# Substitutions in a minibinder against a LytTR family regulator

How does a small helical protein cover a surface where oily side chains lie among charged ones? Burying hydrocarbon is generally favorable, but taking water away from a charge has a price. That is the problem at this site on a two-component transcriptional regulator of the LytTR family, from Bacteroidota. Nothing here is measured; all structures and outcomes are computed.

The target sequence, which may be one domain of the protein: MKNILIVEDDFLNRRLIKKVLQEENYKVLEAMSADEALKVLKYEKVDLAILDIHLGKTDGISLGHLIKSQFAIPFLYLTAFETQDIVRKAIATTPMGYLTKPFKSVDLINTVELALRNSESGPSPFLIVKDEDLNVRVPLSRISFLESDGNYLLVHCEHEVYRYRSTIKQAMDTLPSIQFIQTHRAFLVNKEKISHFNSKQLIVDGKSVPVSKNFLAHVQEALN

The starting binder, 82 residues long: SSFFEEMRNLFEKFGFSEEQIEQLLKFLEMILMADDLELFLELFLEIVIEYYEKQGNSKESVRQFRKEFKKVLEKFLREQNQ

In silico complex, binder last:
Amino acid sequence: MKNILIVEDDFLNRRLIKKVLQEENYKVLEAMSADEALKVLKYEKVDLAILDIHLGKTDGISLGHLIKSQFAIPFLYLTAFETQDIVRKAIATTPMGYLTKPFKSVDLINTVELALRNSESGPSPFLIVKDEDLNVRVPLSRISFLESDGNYLLVHCEHEVYRYRSTIKQAMDTLPSIQFIQTHRAFLVNKEKISHFNSKQLIVDGKSVPVSKNFLAHVQEALN
Amino acid sequence: SSFFEEMRNLFEKFGFSEEQIEQLLKFLEMILMADDLELFLELFLEIVIEYYEKQGNSKESVRQFRKEFKKVLEKFLREQNQ
């Protein structure tokens, strides 16, 4: 059963959206503000968020930015008709869909279904490391960098190193390119964990990782 | 239309303010765009009854409101089938 968070301050609209989704057997969570939504996201499993751009005193686009950066869950907008400038700003948050009120039930249901299906095909928030008997789920946020070691990849986390059979190329195919950058033929680095860099190395969670000449321009472009 | 006028009169009779009535009629406009009109009018009824209850109205008043609301909706649905 999928859990859908509705963020809408208007009681009538919130209840209508809830009832339409419950008819499709979704579990529905409600929030009337960005602050309530963030609390729900911290304490409850949410598979998709539906955001109104106008949340009384707060801006639903700002909430979309926060969800994108901090929770890595899909979201869509369901809101009143907006100017092209506002629509452009909303789309820049990379939502899975954008609907306007008034809406048809079938349009909402189809957009939700597509958003949920596409998120299952999209980047995972963790790397699955196959250890002979077990699949270990390593959150991407815990990975400092990956290092090639023969037929194996070493997954360097702050306090742990995982090892599995793979290549840098295969890891690049499964890891989000906006978060991981290759700095060397043997190294793939989490950009969010770089503290310092120069033309020859990066400091990643306190560890030195090389930058080769062949990758220097690419690294400089990605870190600007 | 006569449907919207009947709904306005119903809401006035049960003590909704002009601001609340305008909000409810705007919401009804959205409901009427639904692909399953009968289902969505049932949802409209239940949502508005819940709204009325939350305003602290007595159980007897809620029961009477529901009864009269259903009559207006049933009349409208019959007229749509002709």

The binder faces the target with its second and third helices. Each variant is compared with the incumbent, the best design up to that point.

## Leu39Lys

Binder Leu39, in helix 3, has no consistent contact with the target. Would the Leu39Lys variant bind less well than the starting design?

No, it is predicted to bind better, and it becomes the incumbent. Lys39 forms a salt bridge with target Glu23. The long, positively charged side chain probably helps by reaching an acid to which leucine has little to offer.

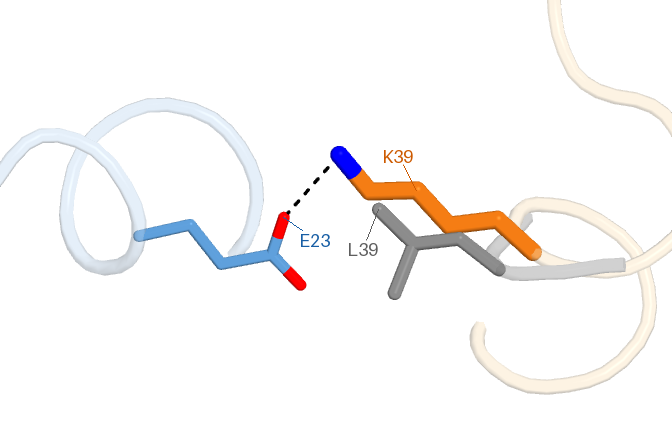
Leu39Lys beside target Glu23, with the old side chain in gray, the new one in orange and the target in blue. These views use one predicted model apiece and draw its polar contacts as dashes; only those that persist from model to model count as bonds in the text.

## Ile47Val

Binder Ile47, in helix 3, rests against target Leu12, Arg15, Leu16 and Lys19. Is Ile47Val harmful or helpful to the complex?

Very harmful, by prediction, and the incumbent stays. The variant cannot be placed on the target with confidence. Valine keeps the branched shape but is one carbon smaller, which suggests that this spot needs the full reach of isoleucine.

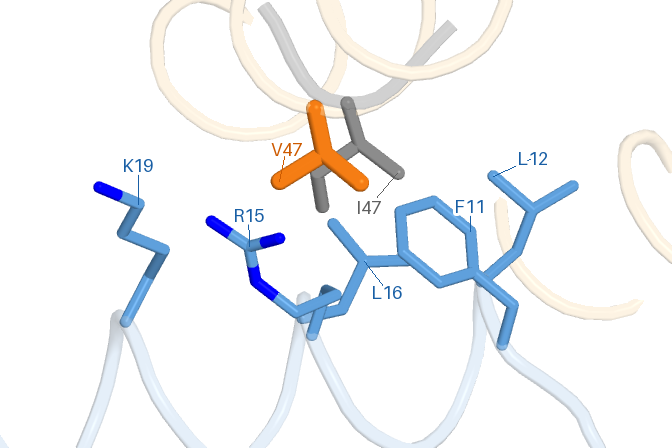
Ile47Val with target Phe11, Leu12, Arg15, Leu16 and Lys19.

## Gln23Leu

Binder Gln23, in helix 2, only grazes target Leu12. Does the Gln23Leu variant hold on more tightly?

Seemingly not; its modelled grip loosens greatly, so Gln23 is kept. No reliable bound arrangement emerges, and the light original contact does not explain so large a loss.

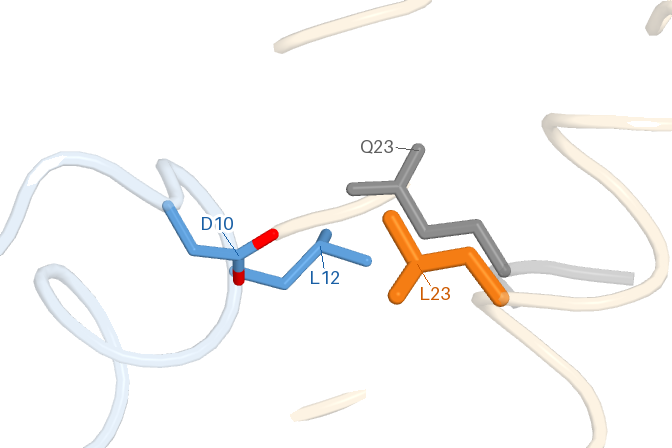
Gln23Leu, laid onto the earlier design's pose, near target Asp10 and Leu12.

## Ile47Gln

Here a polar amide replaces binder Ile47, which lies among target Leu12, Arg15, Leu16 and Lys19. Does Ile47Gln cost us anything in binding?

Yes, much of the predicted binding is lost, and isoleucine remains. As with valine, the binder's position becomes uncertain. Glutamine has length, but its amide is costly to bury against leucines. Together, the variants suggest that both bulk and nonpolar character matter here.

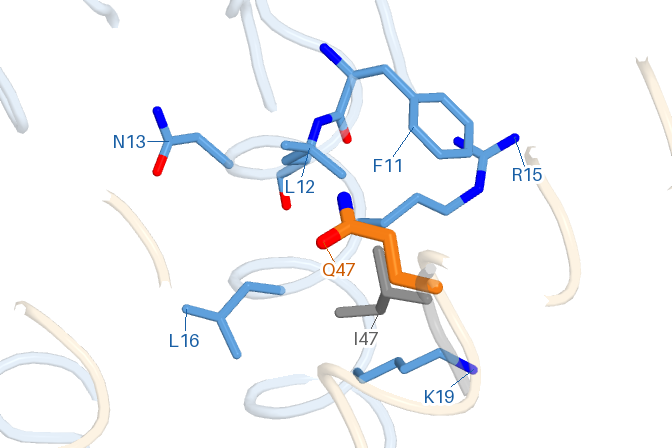
Ile47Gln, superimposed on the earlier design's pose, with target residues including Leu12, Arg15, Leu16 and Lys19.

## Lys54Leu

Binder Lys54, in helix 3, holds its positive charge close to that of target Arg15. True or false: Lys54Leu would cost the binder some of its binding?

False; it gains predicted binding, and Leu54 joins Lys39 in the incumbent. The leucine settles against target Phe11. The substitution probably both relieves repulsion and buries nonpolar surface, though this variant cannot separate those effects.

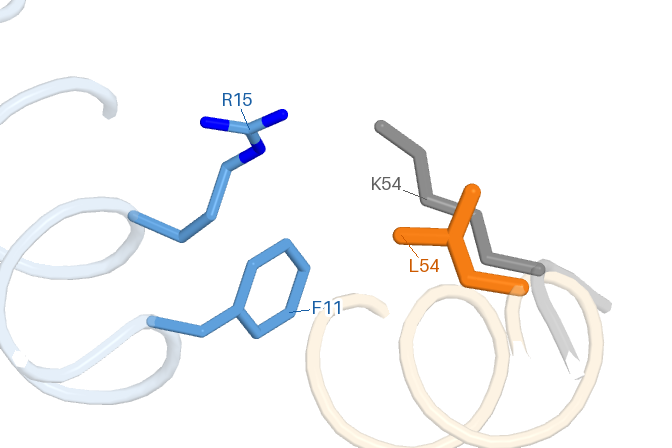
Lys54Leu with target Phe11 and Arg15.

## Glu50Gln

Binder Glu50, in helix 3, touches target Phe11 and Arg15 and forms a salt bridge with the arginine. Would the Glu50Gln variant bind less well than the incumbent?

Yes, it is expected to bind far less well, and it is set aside. The modelled complex is too uncertain to show new contacts. Glutamine is nearly the same size as glutamate but neutral, so the missing negative charge opposite Arg15 is the likely cause.

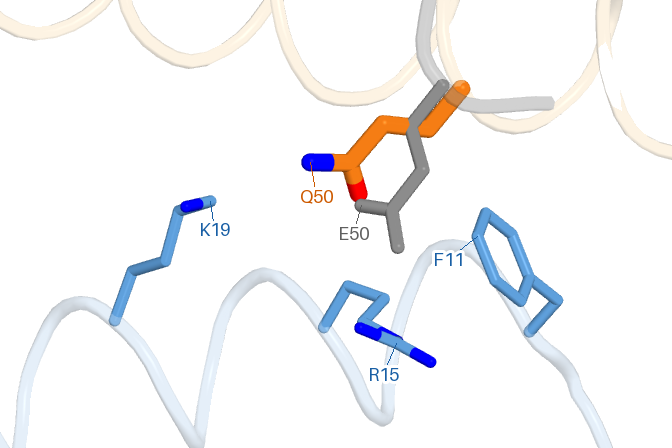
Glu50Gln with target Phe11, Arg15 and Lys19.

## Phe27Ile

The ring of binder Phe27, in helix 2, lies against target Leu12 and Leu16. Does Phe27Ile harm or help the complex?

It does severe harm to computed binding, and the incumbent stands. There is no dependable picture of the bound variant. Isoleucine is nonpolar too, but it is shorter and branches near the backbone, so oiliness alone seems unable to replace the fit of the ring.

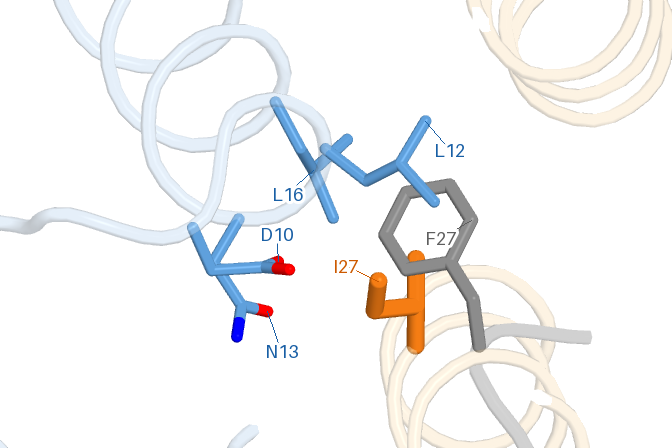
Phe27Ile with target Asp10, Leu12, Asn13 and Leu16.

## Leu43Arg

Binder Leu43, in helix 3, meets target Leu16 and Lys19. Does the Leu43Arg variant grip the target more tightly?

Apparently not; its predicted hold is far weaker, and leucine is retained. The binder finds no convincing placement. Arginine would bring a bulky positive group next to a leucine and a lysine, plausibly spoiling nonpolar packing while adding repulsion.

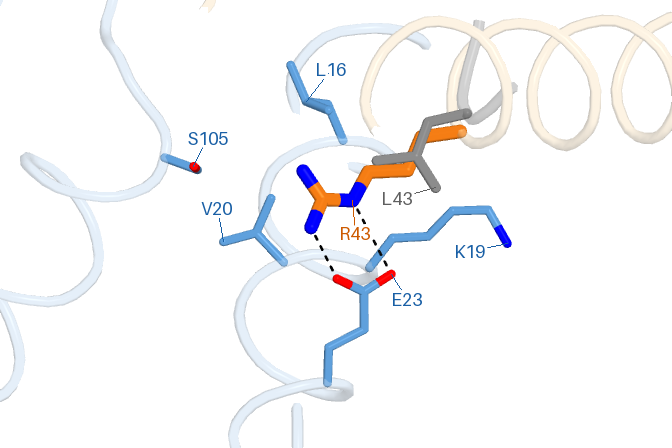
Leu43Arg with target Leu16, Lys19, Val20, Glu23 and Ser105.

## Ile31Ser

Binder Ile31, in helix 2, leans on target Leu16. Is there a price in binding for Ile31Ser?

Yes, the predicted loss is large, so the incumbent is unchanged. Ser31 makes no lasting contact with the target. Binder Met30 also parts from target Phe103, and binder Tyr51 from target Leu12, although binder Phe27 gains a contact with target Asn13. The small, polar serine probably leaves Leu16 less well covered and lets the surrounding interface shift.

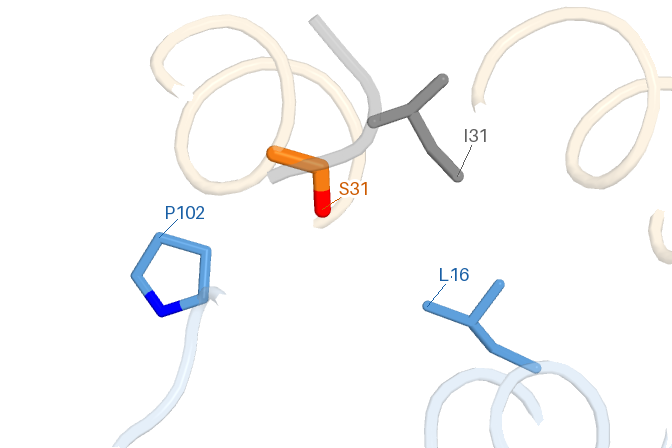
Ile31Ser with target Leu16 and Pro102.

## Phe40Ala

Binder Phe40, in helix 3, spans target Leu16, Val20 and Ser105. True or false: Phe40Ala would give up some binding?

True, modelled binding falls, and Phe40 stays. Ala40 has no regular contact with the target, and a hydrogen bond from binder Asp35 to target Ser105 disappears. A methyl group is presumably too small to bridge the surface that the ring covers.

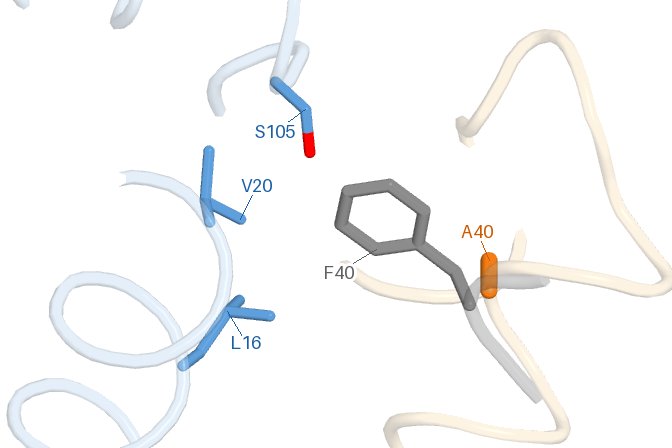
Phe40Ala with target Leu16, Val20 and Ser105.

## Leu43Val

This substitution shortens binder Leu43, the neighbor of target Leu16 and Lys19, while keeping it nonpolar. Would the Leu43Val variant bind less well than the incumbent?

Yes, it is predicted to bind less well and is not carried forward. Val43 still touches Lys19 but no longer Leu16, and binder Asp35 again loses its hydrogen bond to target Ser105. The setback is milder than with arginine, suggesting that this position tolerates a short side chain more easily than a large, positive one.

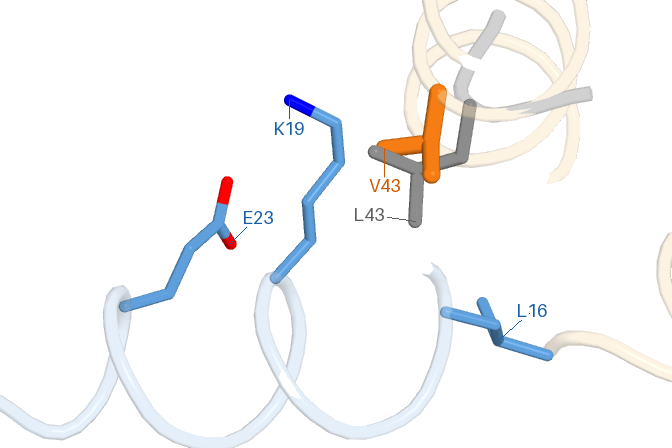
Leu43Val with target Leu16, Lys19 and Glu23.

## Ala34Glu

Binder Ala34 sits in the loop between helices 2 and 3, without a persistent target contact. Is Ala34Glu harmful or helpful to the complex?

Helpful, according to the prediction, and the incumbent now carries Leu39Lys + Lys54Leu + Ala34Glu. Glu34 lies against target Lys104 and Ser105 and hydrogen-bonds to the serine's backbone and side chain. Binder Met33 gains contacts with target Phe103 and Lys104, while binder Asp35 gives up its hydrogen bond to Ser105. A carboxylate is a good acceptor for backbone NH and hydroxyl groups, and it likely anchors the loop here.

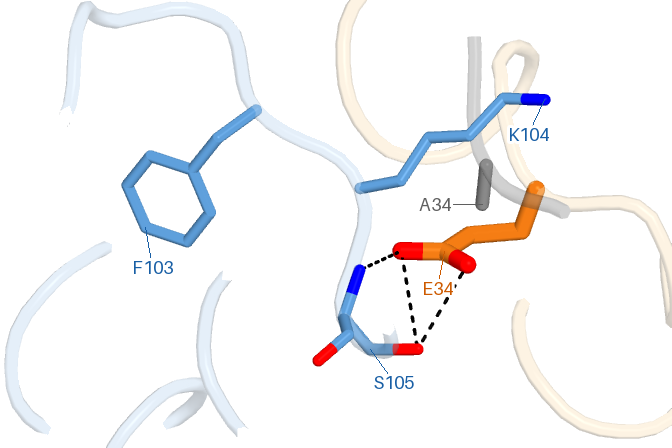
Ala34Glu with target Phe103, Lys104 and Ser105.

## Phe27Tyr

Tyrosine adds a hydroxyl to binder Phe27, whose ring covers target Leu12 and Leu16. Does the Phe27Tyr variant hold the target more firmly?

Seemingly not; its computed grip is much looser, and phenylalanine is kept. Tyr27 touches target Leu12 and Asn13 but leaves Leu16, and the salt bridge between binder Glu46 and target Lys19 is lost. The hydroxyl needs both room and a polar partner, so it may push the ring out of its seat.

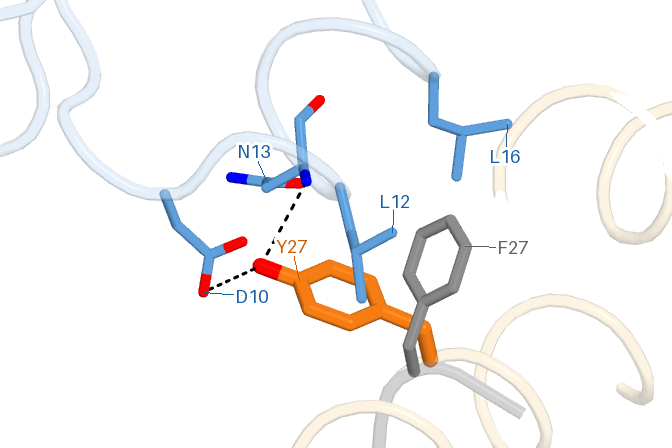
Phe27Tyr with target Asp10, Leu12, Asn13 and Leu16.

## Glu34Ser

Binder Glu34 contacts target Lys104 and hydrogen-bonds to target Ser105. Does Glu34Ser cost us anything in binding?

Yes, predicted binding drops, and the incumbent keeps its glutamate. Ser34 does not stay in touch with the target, and binder Met33 loses target Phe103 and Lys104. Serine can form hydrogen bonds, but like alanine it is short and uncharged. Glutamate's reach, its charge or both appear to matter.

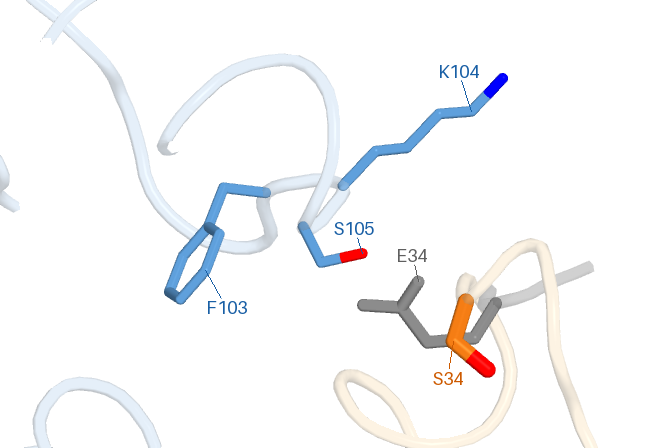
Glu34Ser with target Phe103, Lys104 and Ser105.

## Phe27Asn

A small amide now replaces binder Phe27 beside target Leu12 and Leu16. True or false: Phe27Asn would cost the binder some of its binding?

True, binding is expected to weaken, and the incumbent holds. Asn27 keeps the contact with Leu12 and hydrogen-bonds to target Asp10, but loses Leu16. Binder Gln23, Leu43 and Phe44 gain contacts with target Asp10, Leu16 and Leu12, respectively. Meanwhile, binder Glu46 loses its salt bridge to target Lys19, and binder Glu50 its packing against target Arg15.

The new contacts may partly compensate, which could explain why asparagine costs less than isoleucine or tyrosine. Resemblance to phenylalanine is a poor guide at this position.

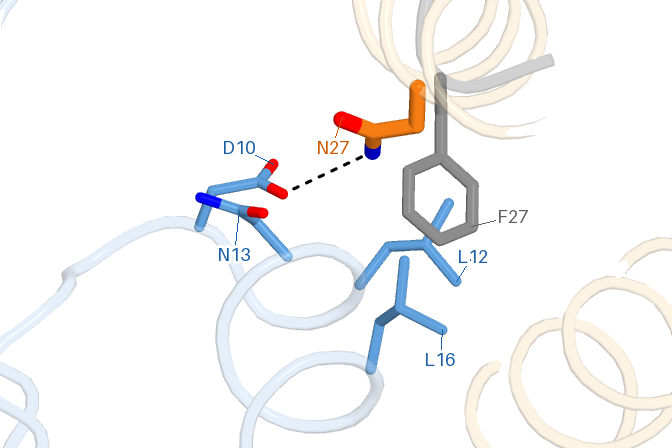
Phe27Asn with target Asp10, Leu12, Asn13 and Leu16.

## Ala34Glu + Leu39Lys + Lys54Leu

The best design of the series carries these three substitutions. It is predicted to bind far better than the starting design, and its interface is modelled with confidence.

Its sequence: SSFFEEMRNLFEKFGFSEEQIEQLLKFLEMILMEDDLEKFLELFLEIVIEYYELQGNSKESVRQFRKEFKKVLEKFLREQNQ

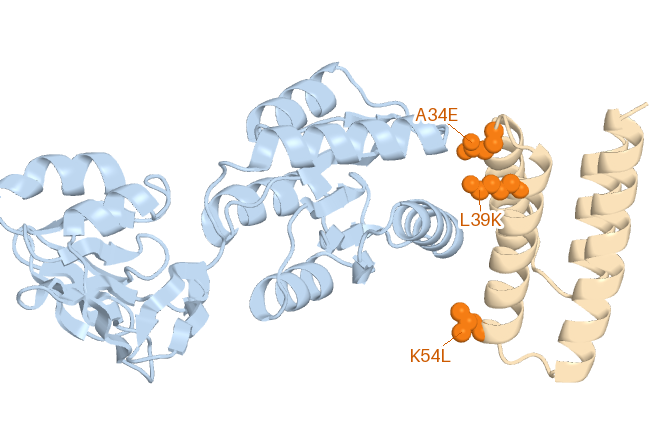
The whole complex, with the target in pale blue, the binder in pale orange and the side chains from Ala34Glu + Leu39Lys + Lys54Leu as orange spheres.

## What this target wants from a binder

The predictions favor a closely fitted nonpolar center over target Leu12, Leu16 and Val20 and alongside Lys19. The binder supplies it with phenylalanines at 27 and 40, isoleucines at 31 and 47, and leucine at 43. Leucine at binder position 54 extends the cover to target Phe11.

Around that center, they favor complementary polar groups: binder Glu50 opposite target Arg15, binder Lys39 opposite target Glu23, and a long hydrogen-bond acceptor, binder Glu34, reaching target Ser105. Glutamine is preferred to leucine at binder position 23, for reasons the contacts leave unclear.

For predicted binding, the things to avoid are shrinking the central side chains, putting polar or charged groups among them, shortening binder Glu34, neutralizing binder Glu50, and leaving a positive charge beside target Arg15.